The target is a DUF3168 domain-containing protein from the Terrabacteria group.

Target sequence: MYLEKLRNTLLSVVPKVFYATNEYDNEDNAEPPFIVFQEISKRASVFAEDKPVFYMSTIQITLVTKKKDPALETKLKTTLLKNGYTPQNLSEFRNEDGSINKIYEVRLEEI

Starting nanobody, numbered sequentially along the chain: QVQLVESGGGLVQPGRSLRLSCAASGYTFRPALMAWYRQAPGKQRELVASILIFNRKSYADSVKGRFTISRDNGKNTVYLQMNSLKPEDTAVYYCNVNLSGYWGQGTQVTVSS

Predicted complex (target, then binder):
């Protein structure tokens, strides 16, 4: 539920968007460009009466492109910002097939 | 809690091979990205190889054609096959999950006559 808005936001950038744990079984279906996203942590951020009332999730987002594509990177960042997300750059590296991984994180609050 | 346990290091002669393994436990998800880094004495930790879902692999230029990263689809385990080892490959090797700030103890690789 809380990731549905993020997923739809990412789908407006590229047509292929995968949540990592659901798509590991098909190695043949991922021709760039595509986006992979995955929740990598969830922490309680606010407590009331020693019980959590707010959680903060960190979502890692990897844009994979056939070659370096600054226009698509800008589209992703701008689209995330317009939809209330603040992406932080983590890393970028080239795969042996020439494709580029550009990796971002966003933090989400959930009630 | 999360644990990263590297193994398979050792002392070998130039031109020989080693296979490193890393067991990642305590994760409630199947990591999208796993990687190997190395750190020689007095140097910064550097990326050696990474593997993303859909079997997309990346290598440092210094190891291309000699090292092969792989992962076990049924486990959170990543491997590094290191062939044609050179003295400059001498370092402590660490695995990593999702570019995290968490590191295990690593495994020592020493390539020496």
């Amino acid at each position: 539920m809380y990731l549905e808005k993020l997923r739809n936001t990412l789908l407006s950038v590229v047509p292929k968007v995968f949540y990592a744990t659901n798509e590991y079984d098909n190695e043949d279906n991922a021709e760039p460009p595509f986006i992979v996203f995955q929740e990598i942590s969830k922490r309680a951020s606010v407590f009331a009466e020693d019980k959590p009332v707010f959680y903060m999730s960190t979502i890692q987002i990897t844009l994979v492109t056939k070659k370096k594509d600054p226009a698509l990177e800008t589209k992703l960042k701008t689209t995330l910002l317009k939809n209330g997300y603040t992406p932080q750059n983590l890393s970028e590296f080239r795969n042996e097939d020439g494709s580029i991984n550009k990796i971002y994180e966003v933090r989400l609050e959930e009630i | 809690q999360v644990q990263l346990v590297e193994s398979g290091g050792g002392l070998v002669q130039p031109g020989r091979s080693l296979r490193l393994s890393c067991a990642a436990s305590g994760y409630t998800f199947r990591p999208a990205l796993m990687a190997w880094y190395r750190q020689a004495p007095g140097k910064q930790r550097e990326l050696v190889a990474s593997i993303l879902i859909f079997n997309r692999k990346s290598y440092a230029d210094s190891v291309k054609g000699r090292f092969t990263i792989s992962r076990d689809n049924g486990k959170n385990t990543v491997y590094l096959q290191m062939n044609s080892l050179k003295p400059e490959d001498t370092a402590v090797y660490y695995c990593n999950v999702n570019l995290s700030g968490y590191w295990g103890q690593g495994t020592q690789v020493t390539v020496s006559s």

All structures and effects described here come from computation, and none has been measured experimentally.

## I53M

I53M, in the binder's CDR2, leaves the modelled interaction about as strong as in the starting design. Isoleucine rests on the target's Y24 and V36, and the longer methionine keeps both while reaching F18 and A20. The binder's F29 meanwhile loses the target's I40, which may offset the added packing. The starting design remains the parent.

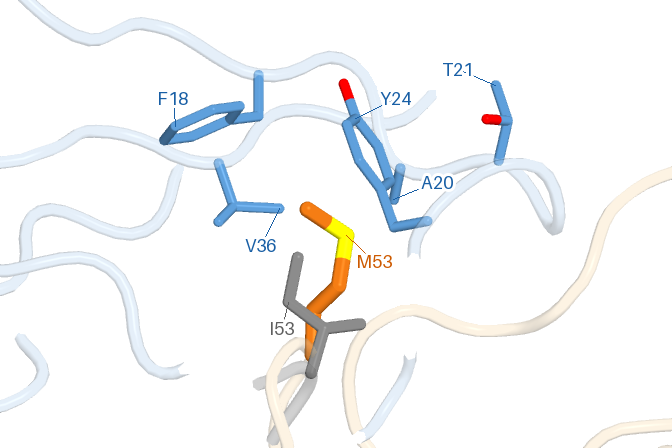
I53M near F18, A20, Y24 and V36, with the old side chain gray, the new one orange and target residues blue. The close-ups each come from a single predicted structure, whose polar contacts are dashed; some don't hold up in repeat predictions, and the text doesn't count them.

## L33W/L52I/N98S

With L33W/L52I/N98S, one edit in each CDR, the modelled interaction gets weaker. W33 and I52 keep their predecessors' partners, the target's F93 and T62. Serine at 98 retains the backbone hydrogen bond to the target's Q60 but loses asparagine's bond to Q38 and its packing on I40. The binder's F29 also leaves Q38 and I40 for Y19. Loosening around Q38 may outweigh the few contacts gained elsewhere, and the edits are dropped.

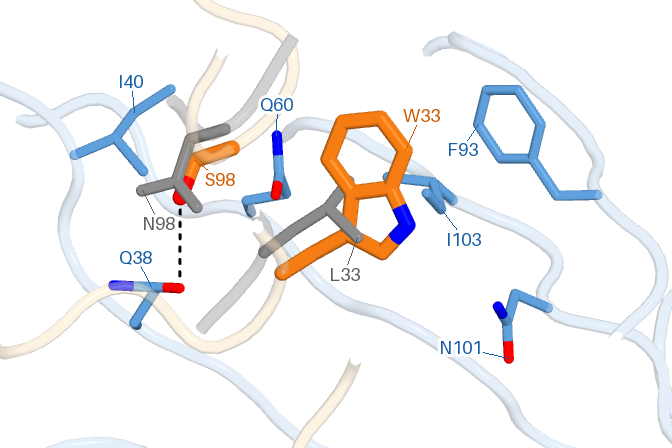
N98S and L33W with the target's Q38, I40, Q60 and F93.

## R30V/F54D/N98L

R30V/F54D/N98L, again spanning the CDRs, makes little difference to the modelled interaction. V30 loses a salt bridge to the target's D25, D54 trades F18, A30 and F34 for Y24, and L98 gives up its hydrogen bonds to lie against F93. The pose shifts, bringing the binder's L33 onto the target's I103 and L99 onto I40 and E105. That repacking may compensate for the losses. The parent stays.

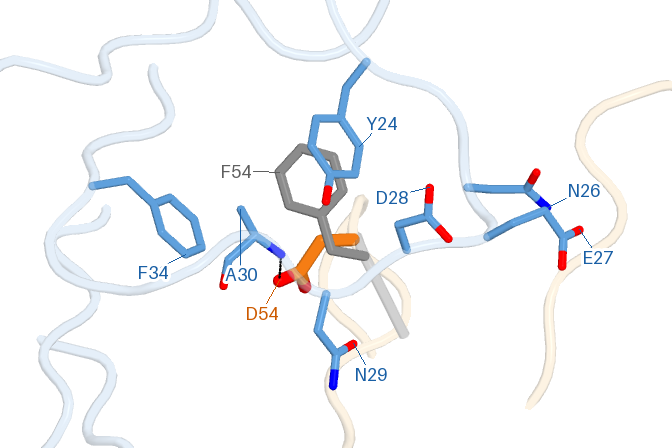
F54D among the target's Y24, D28, A30 and F34.

## R56V

The CDR2 edit R56V leaves the modelled interaction essentially unchanged and is not kept. Arginine forms a salt bridge with the target's D97, hydrogen bonds to S99 and the A30 backbone, and lies against P32, F34 and N95. Valine touches only N95. The polar network apparently brings little net benefit, perhaps because ordering and desolvating an arginine is costly.

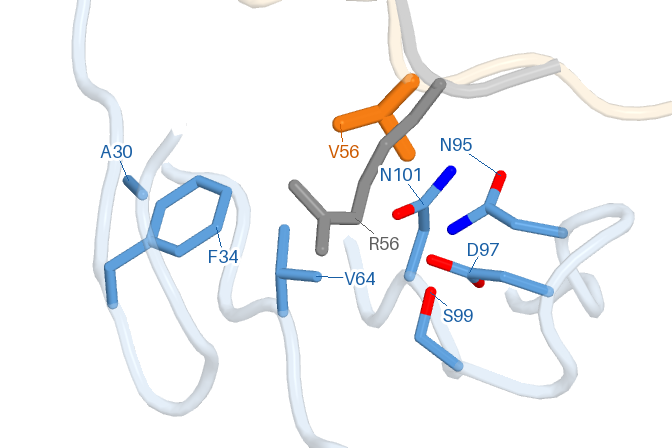
R56V near the target's F34, N95, D97 and S99.

## L33F/S58E/L99V

The modelled interaction weakens with L33F/S58E/L99V, which alters all three CDRs. F33 still meets the target's F93, and E58 keeps the hydrogen bond to the R94 backbone while adding packing on R94. The shorter V99 holds L90 but exchanges I103 for F93. Poorer filling of this hydrophobic patch is plausible, though the contacts single out no edit. None is retained.

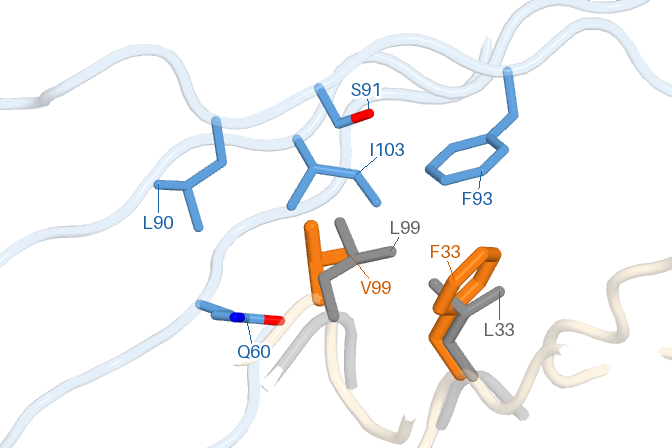
L99V and L33F beside the target's L90, F93 and I103.

## Y59S

Y59S, in CDR2, has no clear effect on the modelled interaction. Tyrosine lies against E96 in a target loop, whereas serine only grazes it. The ring's contact with this charged residue seems to contribute little, and the parent is unchanged.

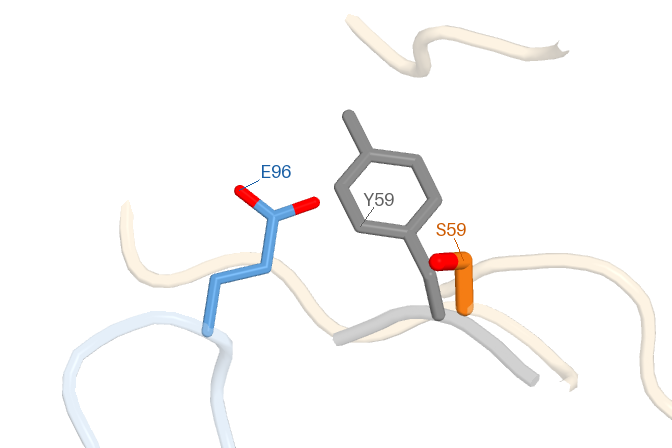
Y59S next to the target's E96.

## L52I

L52I on its own leaves the modelled interaction at the parent's level. This CDR2 side chain moves from the target's T62 to N101, while the binder's I53 picks up F34 and N98 packs against Q60. Rebranching a side chain of the same size seems merely to redistribute contacts, so leucine stays.

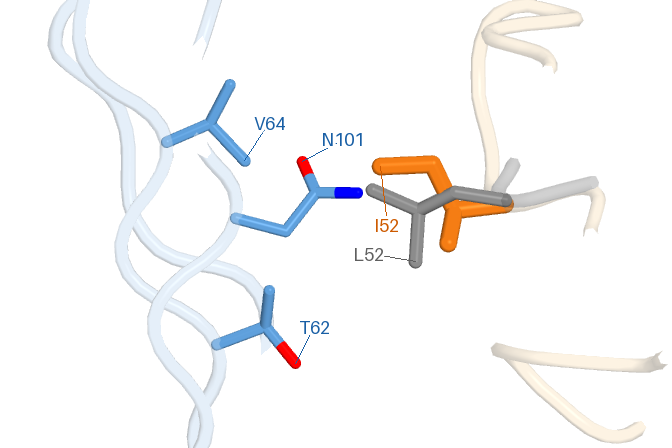
L52I with the target's T62, V64 and N101.

## K57R

With K57R in CDR2, the modelled interaction holds steady. The main-chain hydrogen bond to the target's E96 persists, as expected for a bond that needs no particular side chain. Arginine adds packing on E96 and the binder's R56 reaches the target's N29, but I53 loses Y24. The edit is not carried forward.

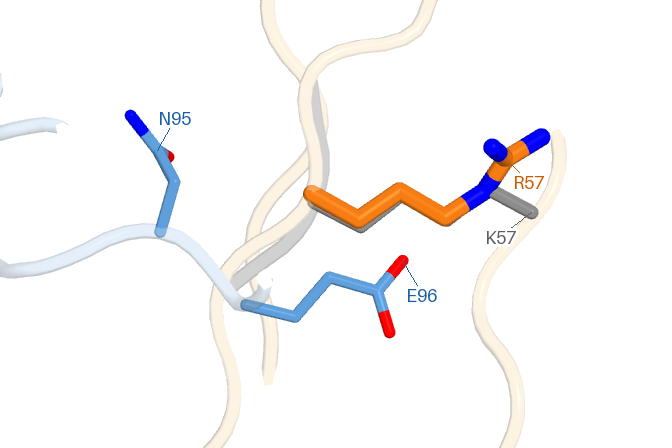
K57R beside the target's N95 and E96.

## L52Q

L52Q makes the modelled interaction neither stronger nor weaker. Glutamine replaces leucine's packing on the target's T62 with a hydrogen bond to N101. This looks like an even trade, the new bond perhaps just repaying the cost of taking an amide out of water. The parent stands.

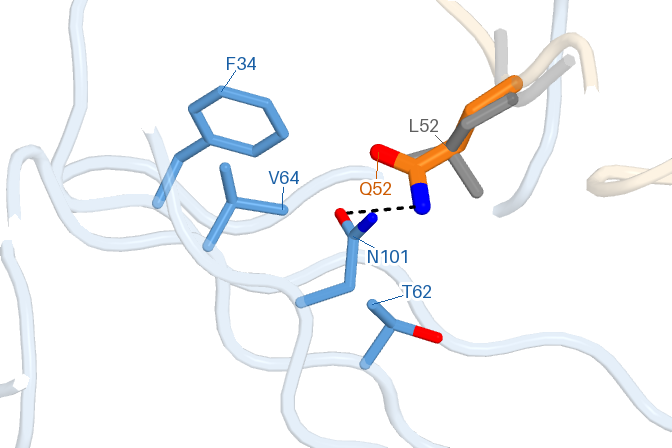
L52Q facing the target's T62, V64 and N101.

## A32M/L33V/S58R

A32M/L33V/S58R, in CDR1 and CDR2, makes the modelled interaction much weaker and is discarded. In the parent, the A32 backbone bonds to the target's Q38, L33 and S58 both touch F93, and S58 bonds to the R94 backbone. The variant cannot be placed reliably, so its contacts are unknown. Long side chains at two small positions could crowd the target's strands, but that is conjecture.

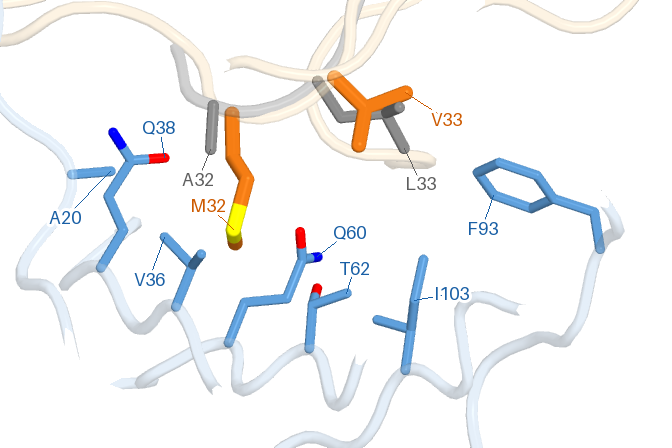
A32M and L33V with the target's V36, Q38 and F93.

## R56I

R56I strengthens the modelled interaction, and this variant becomes the parent. Isoleucine gives up arginine's salt bridge and hydrogen bonds but packs against both F34 and N95 of the target. Valine, one carbon smaller, reaches only N95 and brings no gain. The inference is that a compact hydrophobic side chain suits this spot, provided it extends far enough toward the F34 ring.

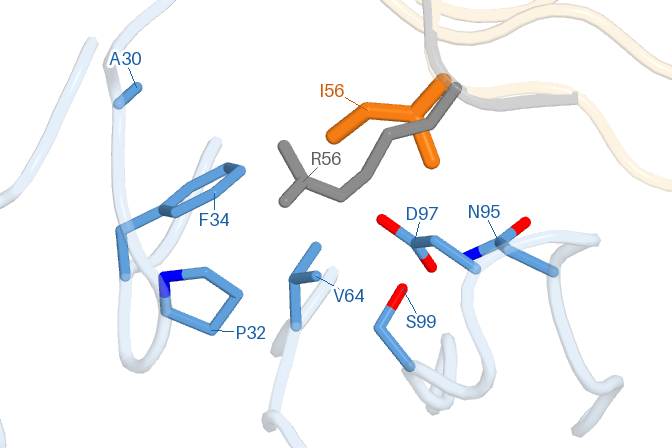
R56I near the target's F34, N95 and D97.

## P31N/L33G/N98Y

With P31N/L33G/N98Y, in CDR1 and CDR3, the modelled interaction becomes far weaker, and no trustworthy pose emerges. The edits remove a proline that grazes the target's Q38, the leucine against F93, and the asparagine that bonds to Q38 and Q60. A floppier CDR1 and a bulky ring at 98 could both hurt, but their effects cannot be separated. The R56I parent stays.

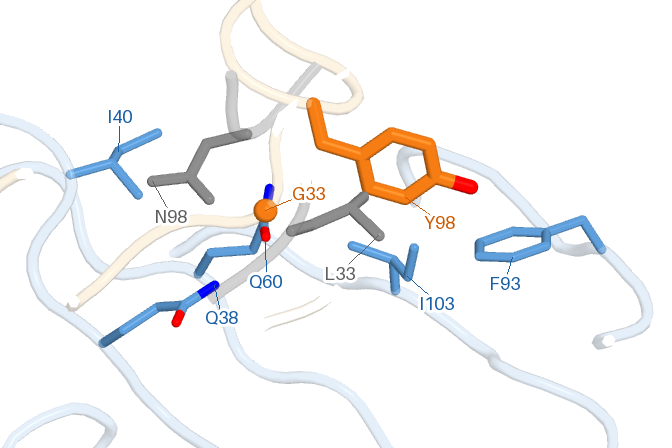
N98Y and L33G with the target's Q38, Q60 and F93.

## L52F

The modelled interaction gets stronger with L52F, which is carried forward. In the parent, L52 only brushes the target's T62, V64 and N101. Phenylalanine settles against V36, T62 and V64, although the binder's S50 loses F93. The broad ring probably covers this largely nonpolar strand surface in a way that leucine, isoleucine and glutamine cannot.

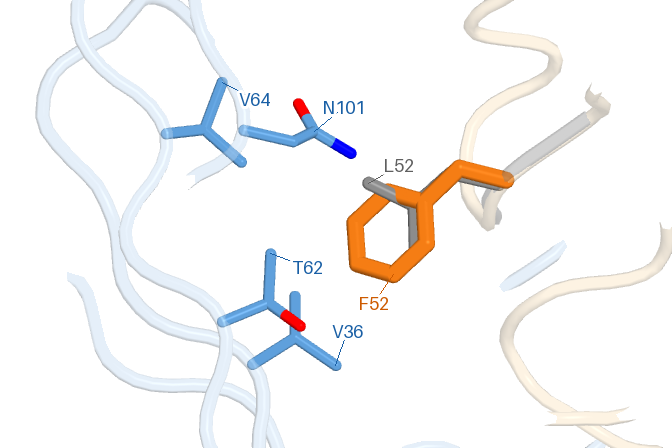
L52F against the target's V36, T62 and V64.

## F29S

F29S, in CDR1, barely moves the modelled interaction. Phenylalanine lies against the target's Q38, and serine hardly reaches it. A large ring over this polar residue seems dispensable, but removing it gains nothing here, and the parent is retained.

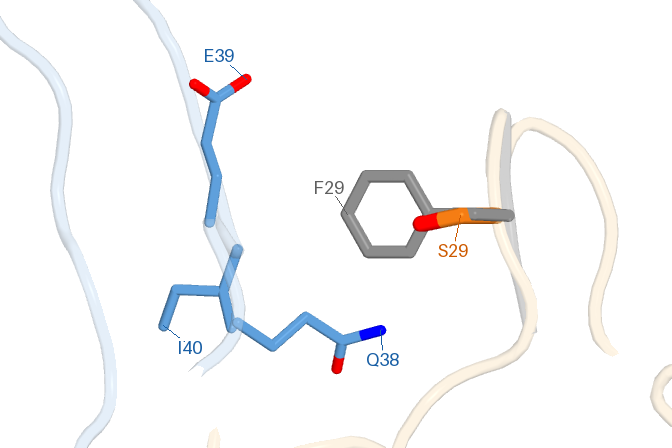
F29S near the target's Q38, E39 and I40.

## P31G

P31G, also in CDR1, weakens the modelled interaction and is dropped. Proline itself scarcely touches the target's Q38, and glycine only skims A20. The losses fall on the neighbors: the binder's R30 and A32 both lose backbone hydrogen bonds to Q38, and F29 comes off it too, while R30 gains packing on E23. Proline's rigidity probably holds the loop in the shape those bonds require.

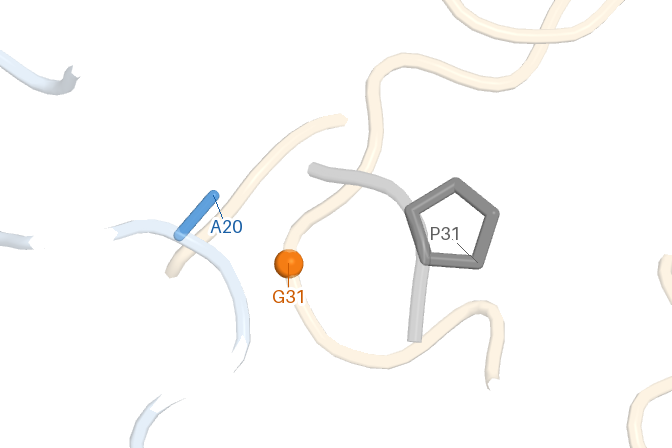
P31G near the target's A20, with the old binder laid onto the new pose.

## F29S/R30W/I53M

F29S/R30W/I53M gives a stronger modelled interaction and becomes the parent. In CDR1, S29 now hydrogen bonds to the target's Q38. W30 loses the D25 salt bridge but keeps the backbone bond to Q38 and lays its indole along the loop residues A20, T21 and N22. In CDR2, M53 adds A20 to its contacts with Y24 and V36, while F54 loses the target's E27.

F29S and I53M each make no clear difference alone, which makes tryptophan an attractive explanation. R30W is never tested singly, however, and the edits may cooperate, particularly as W30 and M53 share A20.

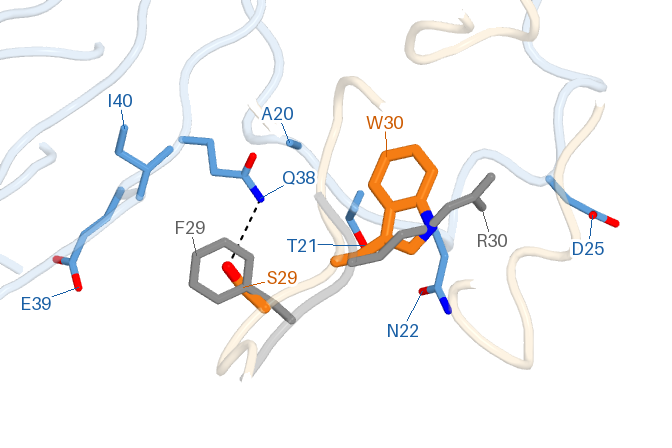
R30W and F29S with the target's A20, T21, N22, D25 and Q38.

## F54Y/S58I/L99Y

F54Y/S58I/L99Y, in CDR2 and CDR3, sharply weakens the modelled interaction and is not kept. The parent's F54 nestles among the target's F18, Y24, D28, A30 and F34, S58 bonds to the R94 backbone, and L99 covers L90, F93 and I103. Each edit adds bulk, and two bring hydroxyls to largely hydrophobic sites. Crowding is plausible, but the variant's pose is too uncertain to show it.

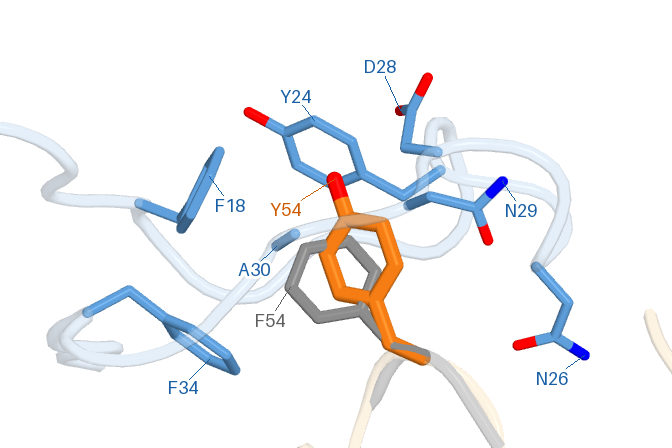
F54Y near the target's F18, Y24, A30 and F34, with the variant laid onto the earlier design's pose.

## F52M

With F52M, the modelled interaction gets weaker, so phenylalanine stays. The ring contacts the target's V36 and T62, whereas methionine touches T62 and V64 and lets go of V36. Together with the other edits at 52, this suggests that the site rewards a broad, rigid side chain spanning V36 and T62 more than hydrophobicity alone.

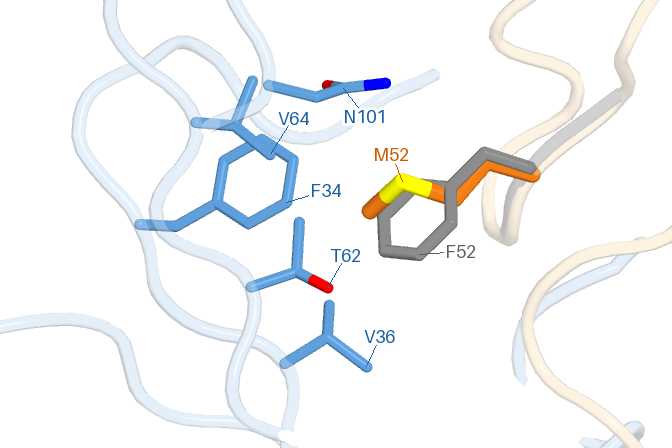
F52M with the target's V36, T62 and V64.

## What the target wants

The best design carries F29S/R30W/L52F/I53M/R56I. Its modelled interaction is far stronger than the starting design's, and its interface is predicted with confidence.

Final sequence: QVQLVESGGGLVQPGRSLRLSCAASGYTSWPALMAWYRQAPGKQRELVASIFMFNIKSYADSVKGRFTISRDNGKNTVYLQMNSLKPEDTAVYYCNVNLSGYWGQGTQVTVSS

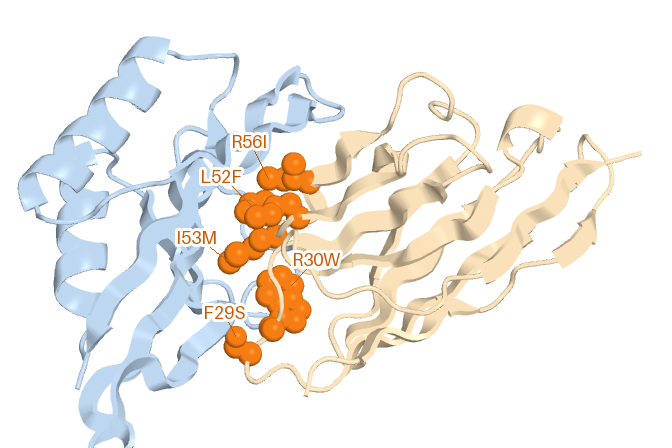
The final complex, with the target pale blue, the binder pale orange and side chains that differ from the start as orange spheres.

The predictions favor hydrophobic coverage of the target's strands and adjoining loops. On the binder, that means an aromatic ring at 52 over the target's V36 and T62, and isoleucine rather than valine or arginine at 56 beside N95. The best design also sets W30 and M53 against the loop around A20, buries F54 among F18, Y24 and F34, and surrounds F93 with L33, framework L47 and L99. The individual worth of these residues is less certain.

The polar anchors are uncharged hydrogen bonds. The target's Q38 engages the binder's S29, N98 and the backbone at 30 and 32, apparently helped by a rigid P31. N98 also bonds to Q60, and binder residues 57 and 58 bond to the backbone of the target's E96 and R94. The original salt bridges and the rings at 29 and 59 appear dispensable.

The predictions argue against glycine at 31 and against giving up the ring at 52. They also counsel caution with combined edits involving 33, 58 or 99, since every such variant has a weaker modelled interaction, though none isolates the cause.